The starting design is a 71-residue minibinder against 3-phospho-D-glycerate guanylyltransferase from Gammaproteobacteria. Its first strand lies alongside a target strand, joined to it by backbone hydrogen bonds.

Target sequence: MLHAVLPLKDLVAAKTRLSGLLGPSERRALMQAMAEDVLSVLSSHPALAQVWLVSDDPGAGLLAGHFGVCHLPESTLACSGLNTVLQAACARVAAAGAERIMVLHADLPWLQATDIDRALAQQTRQGGLLIAPDRSAQGTNLLLFEAAATPQFRFGRDSCRRHREGTGSFSLLQRGGIAADIDEPRDIADLLAASAIGAATSAWLDQPGLRQRLTVAVNALGLAITANTRDSTRSGEGDA

Starting binder: HRSRDRRKVVIEIDSPAFVLPSLSMMDPNEDIEVRVEGGPPLQYRTRLDDDGYVEVFDENGRKVARFRAQD

Backbone model:
């Protein structure tokens, strides 16, 4: 049985690196939209037996209910900090019957069902810890592993290397739909140029005047918006 | 026993643009298979040079990358 664990930080305080482009309510709405798109992919995926939204955000219970996923409040785990919370959450998920666990971030608006399929196929083939890095291959956006071999989580600075060093057996998966998280102004430039993103994030971006305002702001920062299709071979169908 | 034995690493990627970023994360003494979606598998080997850099070689023995080992 495969389970997914999705940590979600307080949406009000989310994405402070974007404060030069987006006001607090806009940042909250963006994070909500991306979380909805990721949850849509996970909750409809036939290989996933359970999805666990790990969050103390006040809206997390309603969000989990909307997608029919399990809400696990961080406060019930009697610990703090992302890595410690994930250790406790994955122990709970394993006790609930998970044989494999997928941990991933909620800010992946390009995530598609095929990204999940390829992660599963590779971990089945290679065994050990599957690590899917961010665009720079320095951070970590997804881990997949057998529950009995839950790794020591090392999210944070240089997390990809730290996760590799903490395990005896790993493989790597670098896919655009997993690598492309939204955290800083350059990522907004990529989002404006995107041709295939999740529906909730697309609707957020299509609010009246927002796309034009962000285009001006991104250009003023010297972040050229290139018509750079993130992956033209994917044809843009999300199974969200 | 020895963590320095040559490790086989498999990397799957969905775009050639990820090849160099993925290789920049490799350790010395690895045999690396890169599976690019829509293409044949590519083979690389790494070693540590005398200056503490990781060098990456393709199937033809050509050096395709050199980067400082991350601390």
């Amino acid at each position: 049985m495969l389970h997914a664990v999705l940590p979600l930080k307080d949406l009000v305080a989310a994405k402070t690196r974007l404060s030069g482009l987006l006001g607090p309510s806009e940042r909250r709405a963006l994070m909500q939209a991306m979380a909805e798109d990721v949850l849509s992919v996970l909750s409809s995926h036939p290989a996933l037996a359970q999805v666990w939204l790990v969050s103390d955000d006040p809206g997390a219970g309603l969000l989990a209910g909307h997608f029919g996923v399990c809400h696990l409040p961080e406060s019930t785990l009697a610990c703090s900090g992302l890595n410690t919370v994930l250790q406790a959450a994955c122990a709970r998920v394993a006790a609930a019957g998970a044989e494999r666990i997928m941990v991933l971030h909620a800010d992946l608006p390009w995530l598609q069902a095929t990204d999940i399929d390829r992660a599963l196929a590779q971990q089945t083939r290679q065994g050990g810890l599957l690590i899917a890095p961010d665009r720079s291959a320095q951070g970590t956006n997804l881990l997949l592993f057998e529950a009995a071999a839950t790794p020591q989580f090392r999210f944070g600075r240089d997390s990809c290397r730290r996760h590799r060093e903490g395990t005896g057996s790993f493989s790597l998966l670098q896919r655009g739909g997993i690598a492309a998280d939204i955290d800083e102004p350059r990522d907004i430039a990529d989002l404006l140029a995107a041709s295939a993103i999740g529906a909730a994030t697309s609707a957020w971006l299509d609010q009246p005047g927002l796309r034009q305002r962000l285009t001006v702001a991104v250009n003023a920062l010297g972040l050229a918006i290139t018509a750079n299709t993130r992956d033209s071979t994917r044809s843009g169908e999300g199974d969200a | 026993h020895r963590s320095r034995d040559r490790r086989k690493v498999v990397i799957e990627i969905d775009s050639p643009a990820f090849v160099l970023p993925s290789l920049s994360m490799m350790d010395p003494n690895e045999d690396i298979e890169v599976r690019v979606e829509g293409g044949p598998p590519l083979q690389y080997r790494t070693r540590l040079d005398d200056d503490g850099y990781v060098e990456v070689f393709d199937e033809n023995g050509r050096k395709v990358a050199r980067f400082r080992a991350q601390d």

Binder residues Val10, Glu12 and Asp14 make this pairing with target Leu172 and Gln174. In the binder's first helix, Met25 meets target Ala137 and Arg164. All structures and binding effects here are predicted by computation, not measured in a laboratory. Each candidate makes its swaps in the running best binder, initially the starting design, and is compared with it.

## Candidate 1

Q: Binder Glu12 forms salt bridges with target Arg118 and Arg125 and rests against Gln122, while binder Asp71 grazes target Arg161. What do p.Glu12Trp and p.Asp71Tyr do?

A: The candidate is predicted to bind worse and is dropped. It has no reliable placement on the target. A large ring at position 12 may crowd the paired strands, though either swap could be responsible.

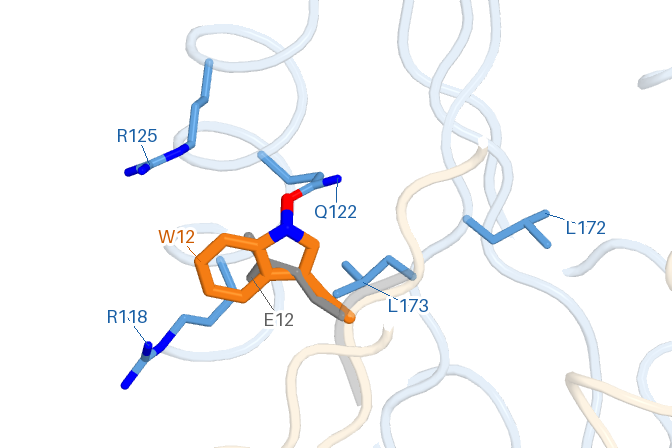
The p.Glu12Trp swap near target Arg118, Gln122 and Arg125, with the old side chain gray, the new one orange and target residues blue. Only one of the repeated predictions is pictured each time, with dashes for its possible hydrogen bonds; the discussion ignores those that don't recur across predictions.

## Candidate 2

Q: What follows from p.Met26Arg and p.Glu37Asp, where binder Met26 brushes target Arg164 and Leu172, and binder Glu37 forms salt bridges with target Arg118 and Arg175?

A: Predicted binding is about the same, so the running best stays. The new Arg26 sits near the like charge of target Arg164, and the shorter Asp37 bridges only to target Arg175. Both loop positions seem to allow some variation.

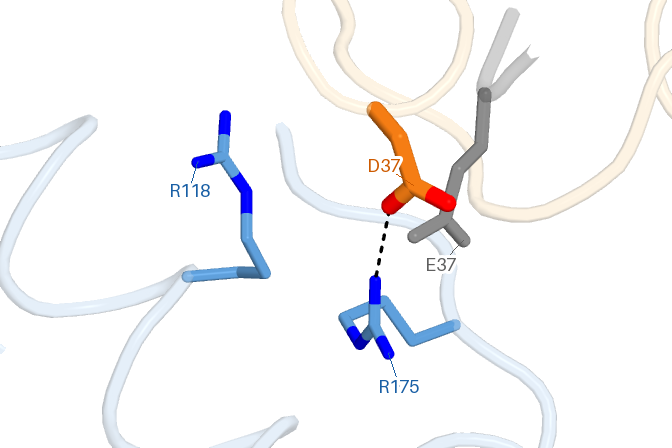
The p.Glu37Asp swap beside target Arg118 and Arg175.

## Candidate 3

Q: How does p.Glu12Phe fare with p.Gln70Glu? The first replaces the glutamate paired with target Arg118 and Arg125, and the second a glutamine that skims target Gln138.

A: This pair is predicted to bind worse and is set aside. No dependable bound arrangement emerges. A rigid, hydrophobic ring may fit poorly in the polar patch around position 12, but its effect cannot be separated from that of Glu70.

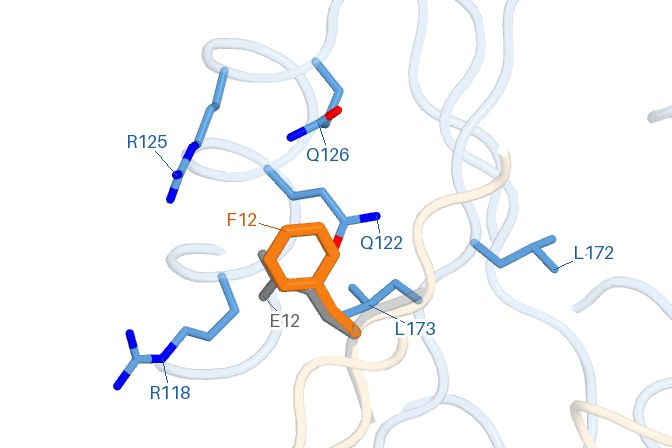
The p.Glu12Phe swap among target Arg118, Gln122, Arg125 and Gln126.

## Candidate 4

Q: Binder Ile13 lies against target Gln174, and binder Pro21, in the helix, has no lasting contact. What comes of p.Ile13Thr and p.Pro21Met?

A: The design is predicted to bind about as well as before, and neither swap is kept. Thr13, branched like isoleucine, still meets target Gln174, while Met21 reaches target Ser136 and Ala137. The added contact may be worth little, or the swaps may offset each other.

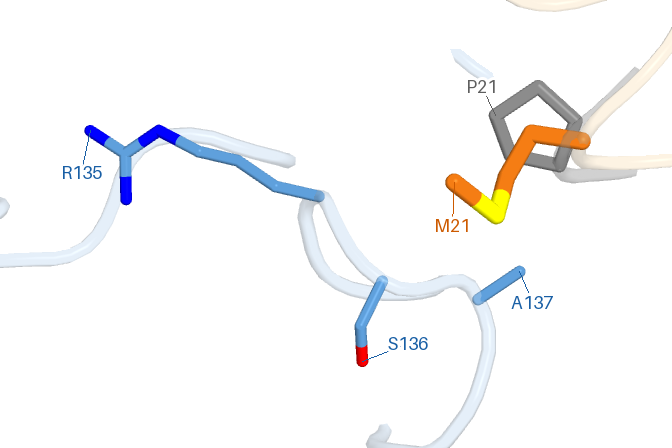
The p.Pro21Met swap next to target Arg135, Ser136 and Ala137.

## Candidate 5

Q: What about p.Glu12His with p.Phe18Pro? Binder Glu12 pairs with target Arg118 and Arg125, and binder Phe18 lightly touches target Gln174 and Gly176.

A: Predicted to bind far worse, this candidate is discarded. Its position on the target is too uncertain to read contacts from. Proline lacks a backbone hydrogen-bond donor and may distort the helix, while histidine puts another ring at position 12.

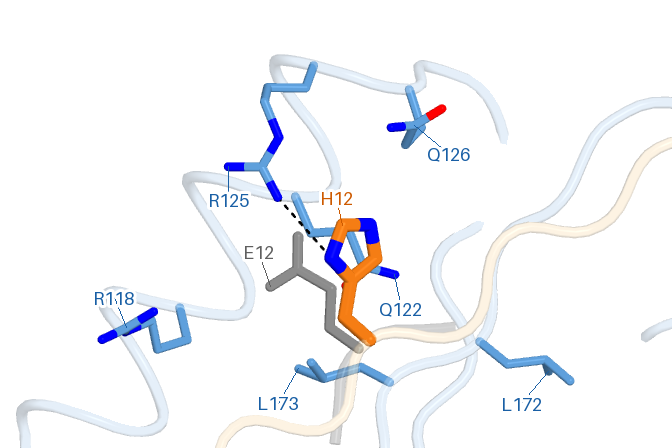
The p.Glu12His swap facing target Arg118, Gln122 and Arg125.

## Candidate 6

Q: Binder Asp14 hydrogen-bonds to the backbone of target Gly176 but lies near the like charge of target Asp115. Binder Phe18 grazes target Gln174 and Gly176. What is the effect of p.Asp14Asn and p.Phe18Thr?

A: Predicted binding hardly changes, and the running best stands. Asn14 retains target Gln174 and Arg175 as partners but loses the Gly176 bond, and Thr18 makes no consistent contact. Relief of charge repulsion may balance those losses.

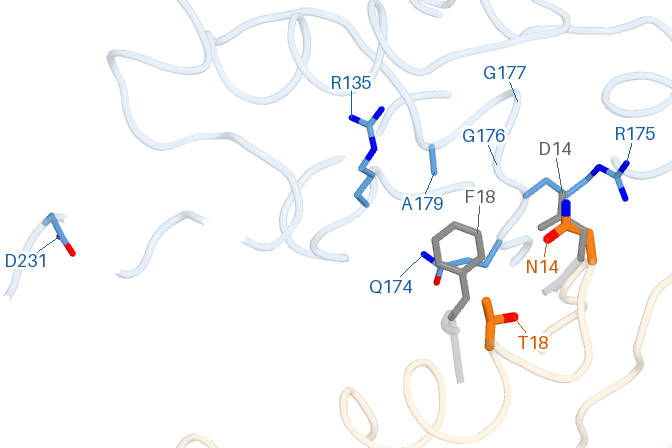
The p.Asp14Asn and p.Phe18Thr swaps around target Gln174, Arg175 and Gly176.

## Candidate 7

Q: Binder Arg7 leans on target Phe170, and binder Glu12 bridges to target Arg118 and Arg125. How do p.Arg7Asn and p.Glu12Ser compare?

A: The candidate is predicted to bind about equally well and is not adopted. Asn7 lets go of the target. Ser12 loses the salt bridges but keeps the strand pairing and hydrogen-bonds to target Gln122, while binder Ser22 gains a hydrogen bond to target Gln174. This suggests that the earlier rings at position 12 posed a problem of shape more than of lost charge.

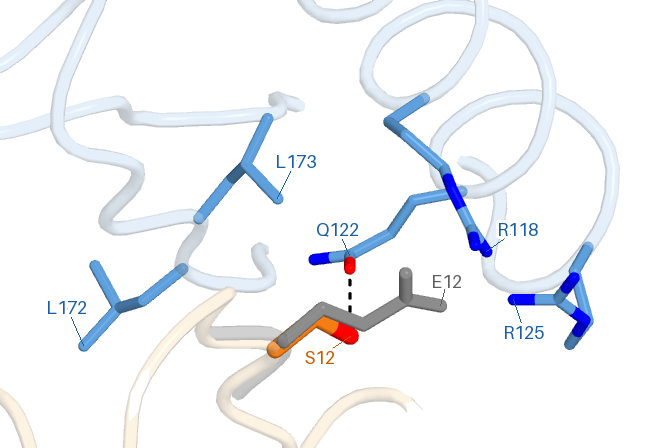
The p.Glu12Ser swap near target Arg118, Gln122 and Arg125.

## Candidate 8

Q: Ile32, in the binder's second strand, has no persistent contact with the target. What does p.Ile32Leu do alone?

A: With this swap the design is predicted to bind better, and it becomes the running best. Leu32 also stays off the target, so its own contacts do not explain the gain. Elsewhere, binder Met25 now meets target Leu172 and binder Gln70 meets target Arg161, perhaps because the binder's internal packing adjusts.

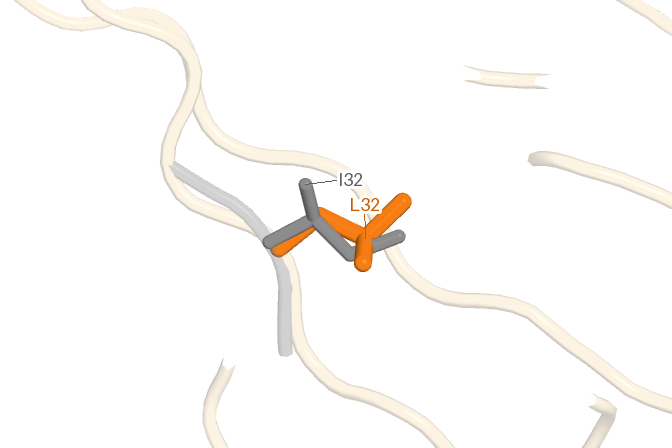
The p.Ile32Leu swap, with no target residue close enough to draw.

## Candidate 9

Q: Binder Arg7 rests on target Phe170, and binder Asp27 forms a salt bridge with target Arg164, close to target Glu165. What happens with p.Arg7Phe and p.Asp27Trp?

A: The result is predicted to bind worse and is not kept. Phe7 still touches target Phe170, and Trp27 lies against target Arg164 and Leu172. However, the binder shifts, parting its Phe18 from target Ala179 and its Gln70 from target Arg161. Trading a salt bridge for bulk is a plausible cause, though neither swap is isolated.

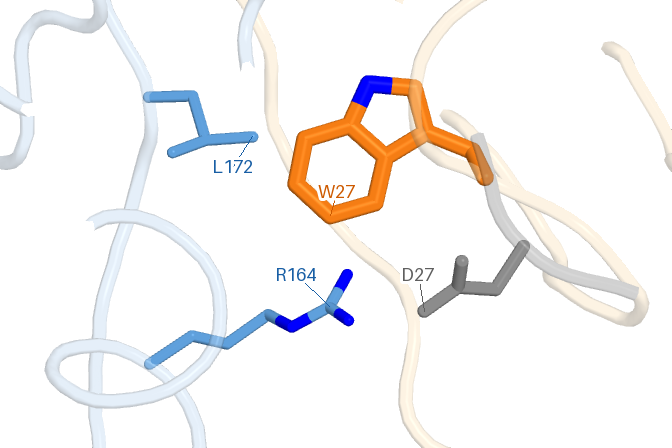
The p.Asp27Trp swap by target Arg164 and Leu172, with the old binder overlaid on the new pose.

## Candidate 10

Q: Binder Phe18 now lies across target Gln174, Arg175, Gly176 and Ala179, and binder Asp14 still hydrogen-bonds to target Gly176. Where do p.Asp14Ala and p.Phe18Leu lead?

A: They give a design predicted to bind worse, leaving the running best in place. Ala14 keeps the strand pairing but loses the Gly176 bond, and Leu18 only brushes target Gln174. Phe18 is more engaged here than when candidate 6 replaced it, so removing the ring may now cost more.

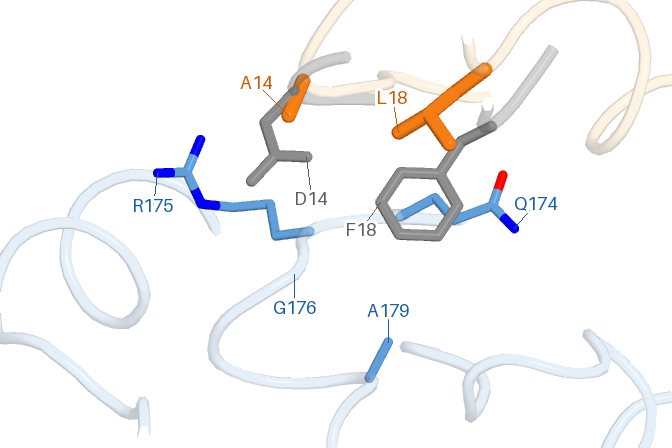
The p.Phe18Leu and p.Asp14Ala swaps beside target Gln174, Arg175, Gly176 and Ala179.

## Candidate 11

Q: Binder Val10 touches target Gln126 and pairs with the backbone of target Leu172, while binder Asp71 has no regular partner. How do p.Val10Ala and p.Asp71Ser turn out?

A: Predicted binding stays level, and both swaps are left behind. Ala10 preserves valine's contacts and Ser71 stays free, although binder Phe18 leaves target Ala179 and binder Met25 leaves target Leu172. Position 10 probably contributes mainly through its backbone.

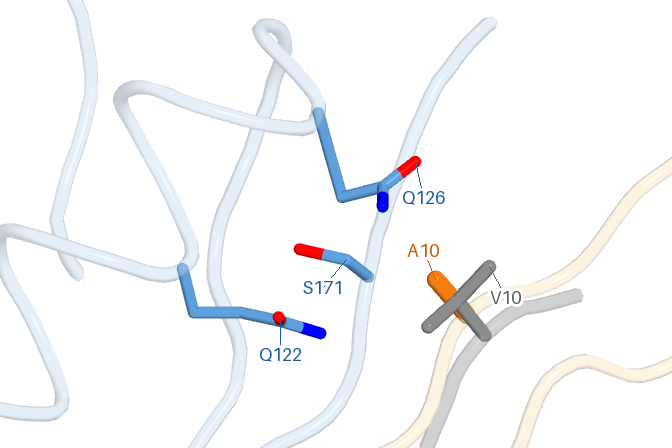
The p.Val10Ala swap near target Gln122, Gln126 and Ser171.

## Candidate 12

Q: Binder Ser22 only just reaches target Gln174, and binder Asp71 has no stable contact. What results from p.Ser22Leu and p.Asp71Asn?

A: This candidate is predicted to bind better, and both swaps join the running best. Leu22 settles against target Ala137, Leu172 and Gln174, and Asn71 hydrogen-bonds to target Arg161. Among other adjustments, binder Met26 replaces Met25 against target Leu172, and binder Gln70 leaves target Arg161. Leucine likely covers a partly hydrophobic patch that serine is too small to fill, though the new hydrogen bond may also contribute.

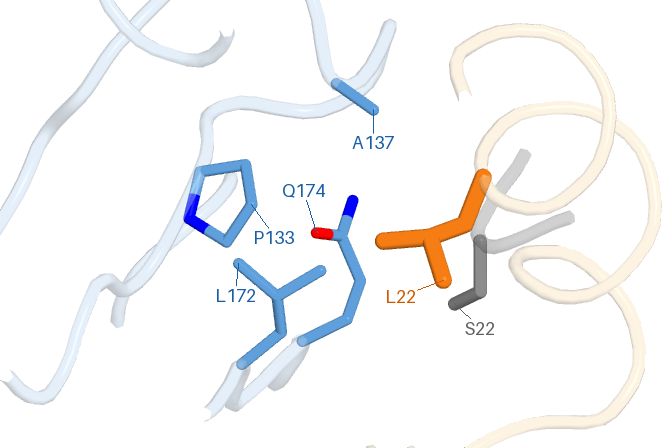
The p.Ser22Leu swap among target Pro133, Ala137, Leu172 and Gln174.

## Candidate 13

Q: In this running best, binder Glu37 has no sustained target contact. What does p.Glu37Asp do by itself?

A: It makes no real difference to predicted binding and is not retained. Asp37 is likewise unengaged, which probably explains the tolerance. Elsewhere, binder Gln70 regains target Arg161 while binder Ile13 loses target Gln174.

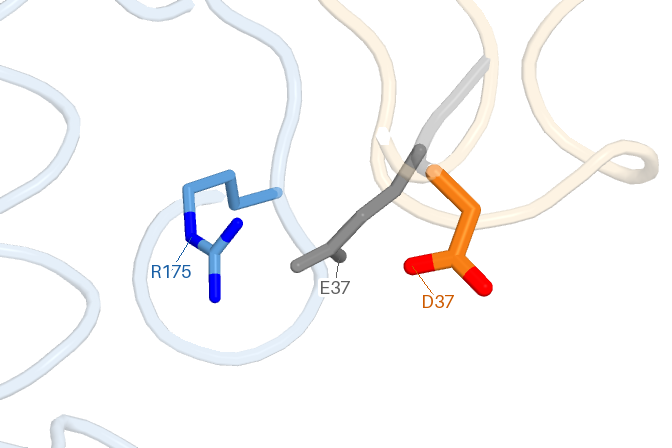
The p.Glu37Asp swap with target Arg175.

## Candidate 14

Q: Binder Phe18 contacts target Gln174, Arg175, Gly176 and Ala179. Binder Met25 touches target Ala137 and Gln138, and its backbone hydrogen-bonds to target Arg164. What do p.Phe18Tyr and p.Met25Gln bring?

A: The design is predicted to bind better, and both swaps are carried forward. Tyr18 exchanges target Arg175 for Arg135 and keeps its other partners, while Gln25 reproduces methionine's contacts. Both swaps add polarity at similar size, which may suit a surface rich in arginine and glutamine, but neither can be credited alone.

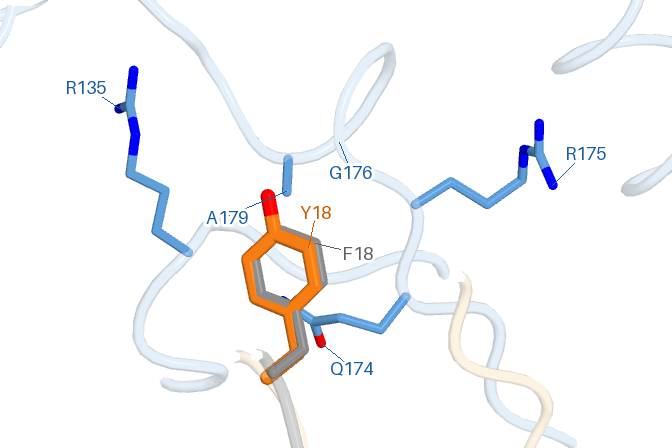
The p.Phe18Tyr swap against target Arg135, Gln174, Gly176 and Ala179.

## Candidate 15

Q: Binder Arg7 now skims target Thr167, and binder Gln70 rests on target Arg161. How does the design respond to p.Arg7Val and p.Gln70Lys?

A: It is predicted to bind worse, so the running best holds. Val7 has no steady partner, Lys70 only grazes target Gln138 and Arg161, and binder Asp27 loses its salt bridge to target Arg164. Repulsion between the lysine and target Arg161 may unsettle this side of the interface, although Val7 could share the blame.

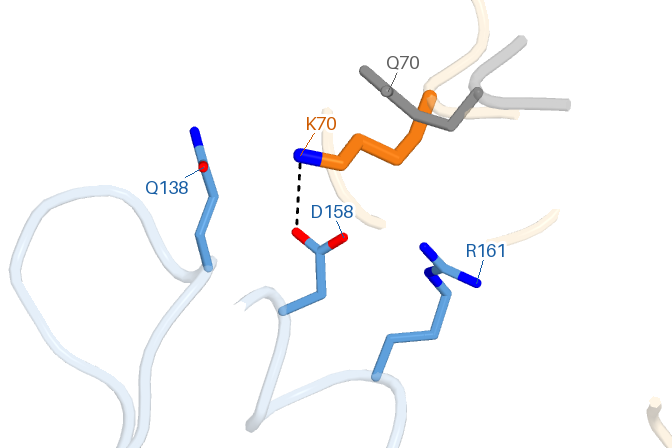
The p.Gln70Lys swap near target Gln138, Asp158 and Arg161, with the old binder overlaid on the new pose.

## Candidate 16

Q: Binder Ile11 and Met26 both press against target Leu172. What is the outcome of p.Ile11Tyr and p.Met26Tyr?

A: The candidate is predicted to bind far worse and is rejected. It finds no convincing placement, so its contacts are unknown. Two bulky rings with polar tips may overfill the hydrophobic space around target Leu172, and either might be enough.

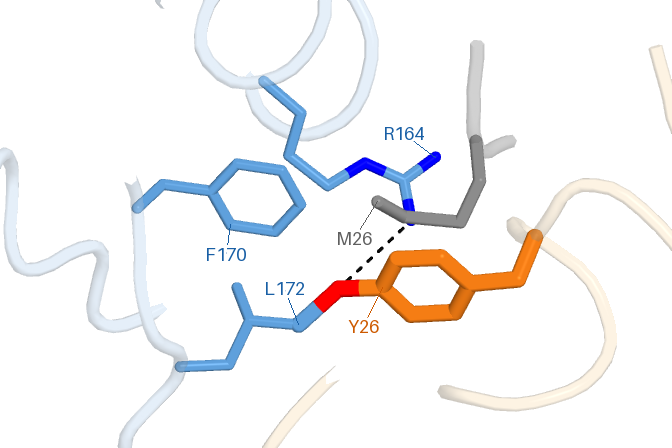
The p.Met26Tyr swap beside target Arg164, Phe170 and Leu172.

## The final design

The overall best is candidate 14, carrying p.Phe18Tyr, p.Ser22Leu, p.Met25Gln, p.Ile32Leu and p.Asp71Asn. It is predicted to bind far better than the start, and its interface is modelled with confidence.

Final binder: HRSRDRRKVVIEIDSPAYVLPLLSQMDPNEDLEVRVEGGPPLQYRTRLDDDGYVEVFDENGRKVARFRAQN

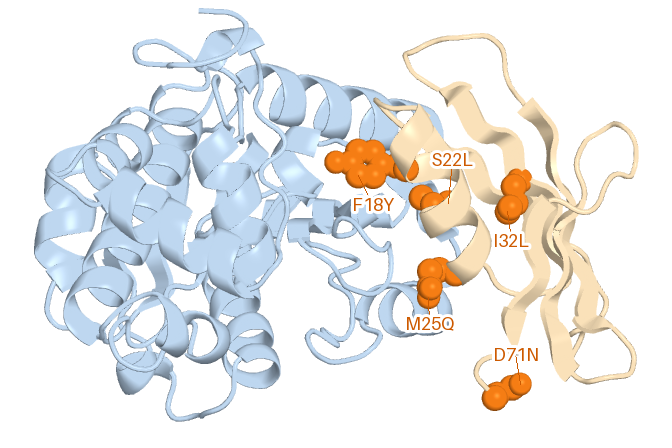
The whole final complex, with the target pale blue, the binder pale orange and side chains that differ from the start as orange spheres.

## What the target wants

The predictions favor a binder strand whose positions 10, 12 and 14 pair with the backbone of target Leu172 and Gln174. Medium-sized hydrophobic side chains at binder positions 9, 11, 22 and 26 surround target Leu172. Glutamate at position 12 complements target Arg118 and Arg125, although serine appears tolerated.

On the binder's helix, they favor Tyr18 over target Gly176 and Ala179, together with Gln25 beside target Gln138. Binder Asp27 supplies an acid for target Arg164, and a neutral polar residue at position 70 suits target Arg161. Away from the interface, leucine is preferred to isoleucine at binder position 32.

The swaps to avoid were all tried in pairs, so each warning is tentative. Predicted binding falls in designs with rings at position 12, tyrosines at 11 and 26, proline at 18, alanine at 14 with leucine at 18, tryptophan at 27 or lysine at 70.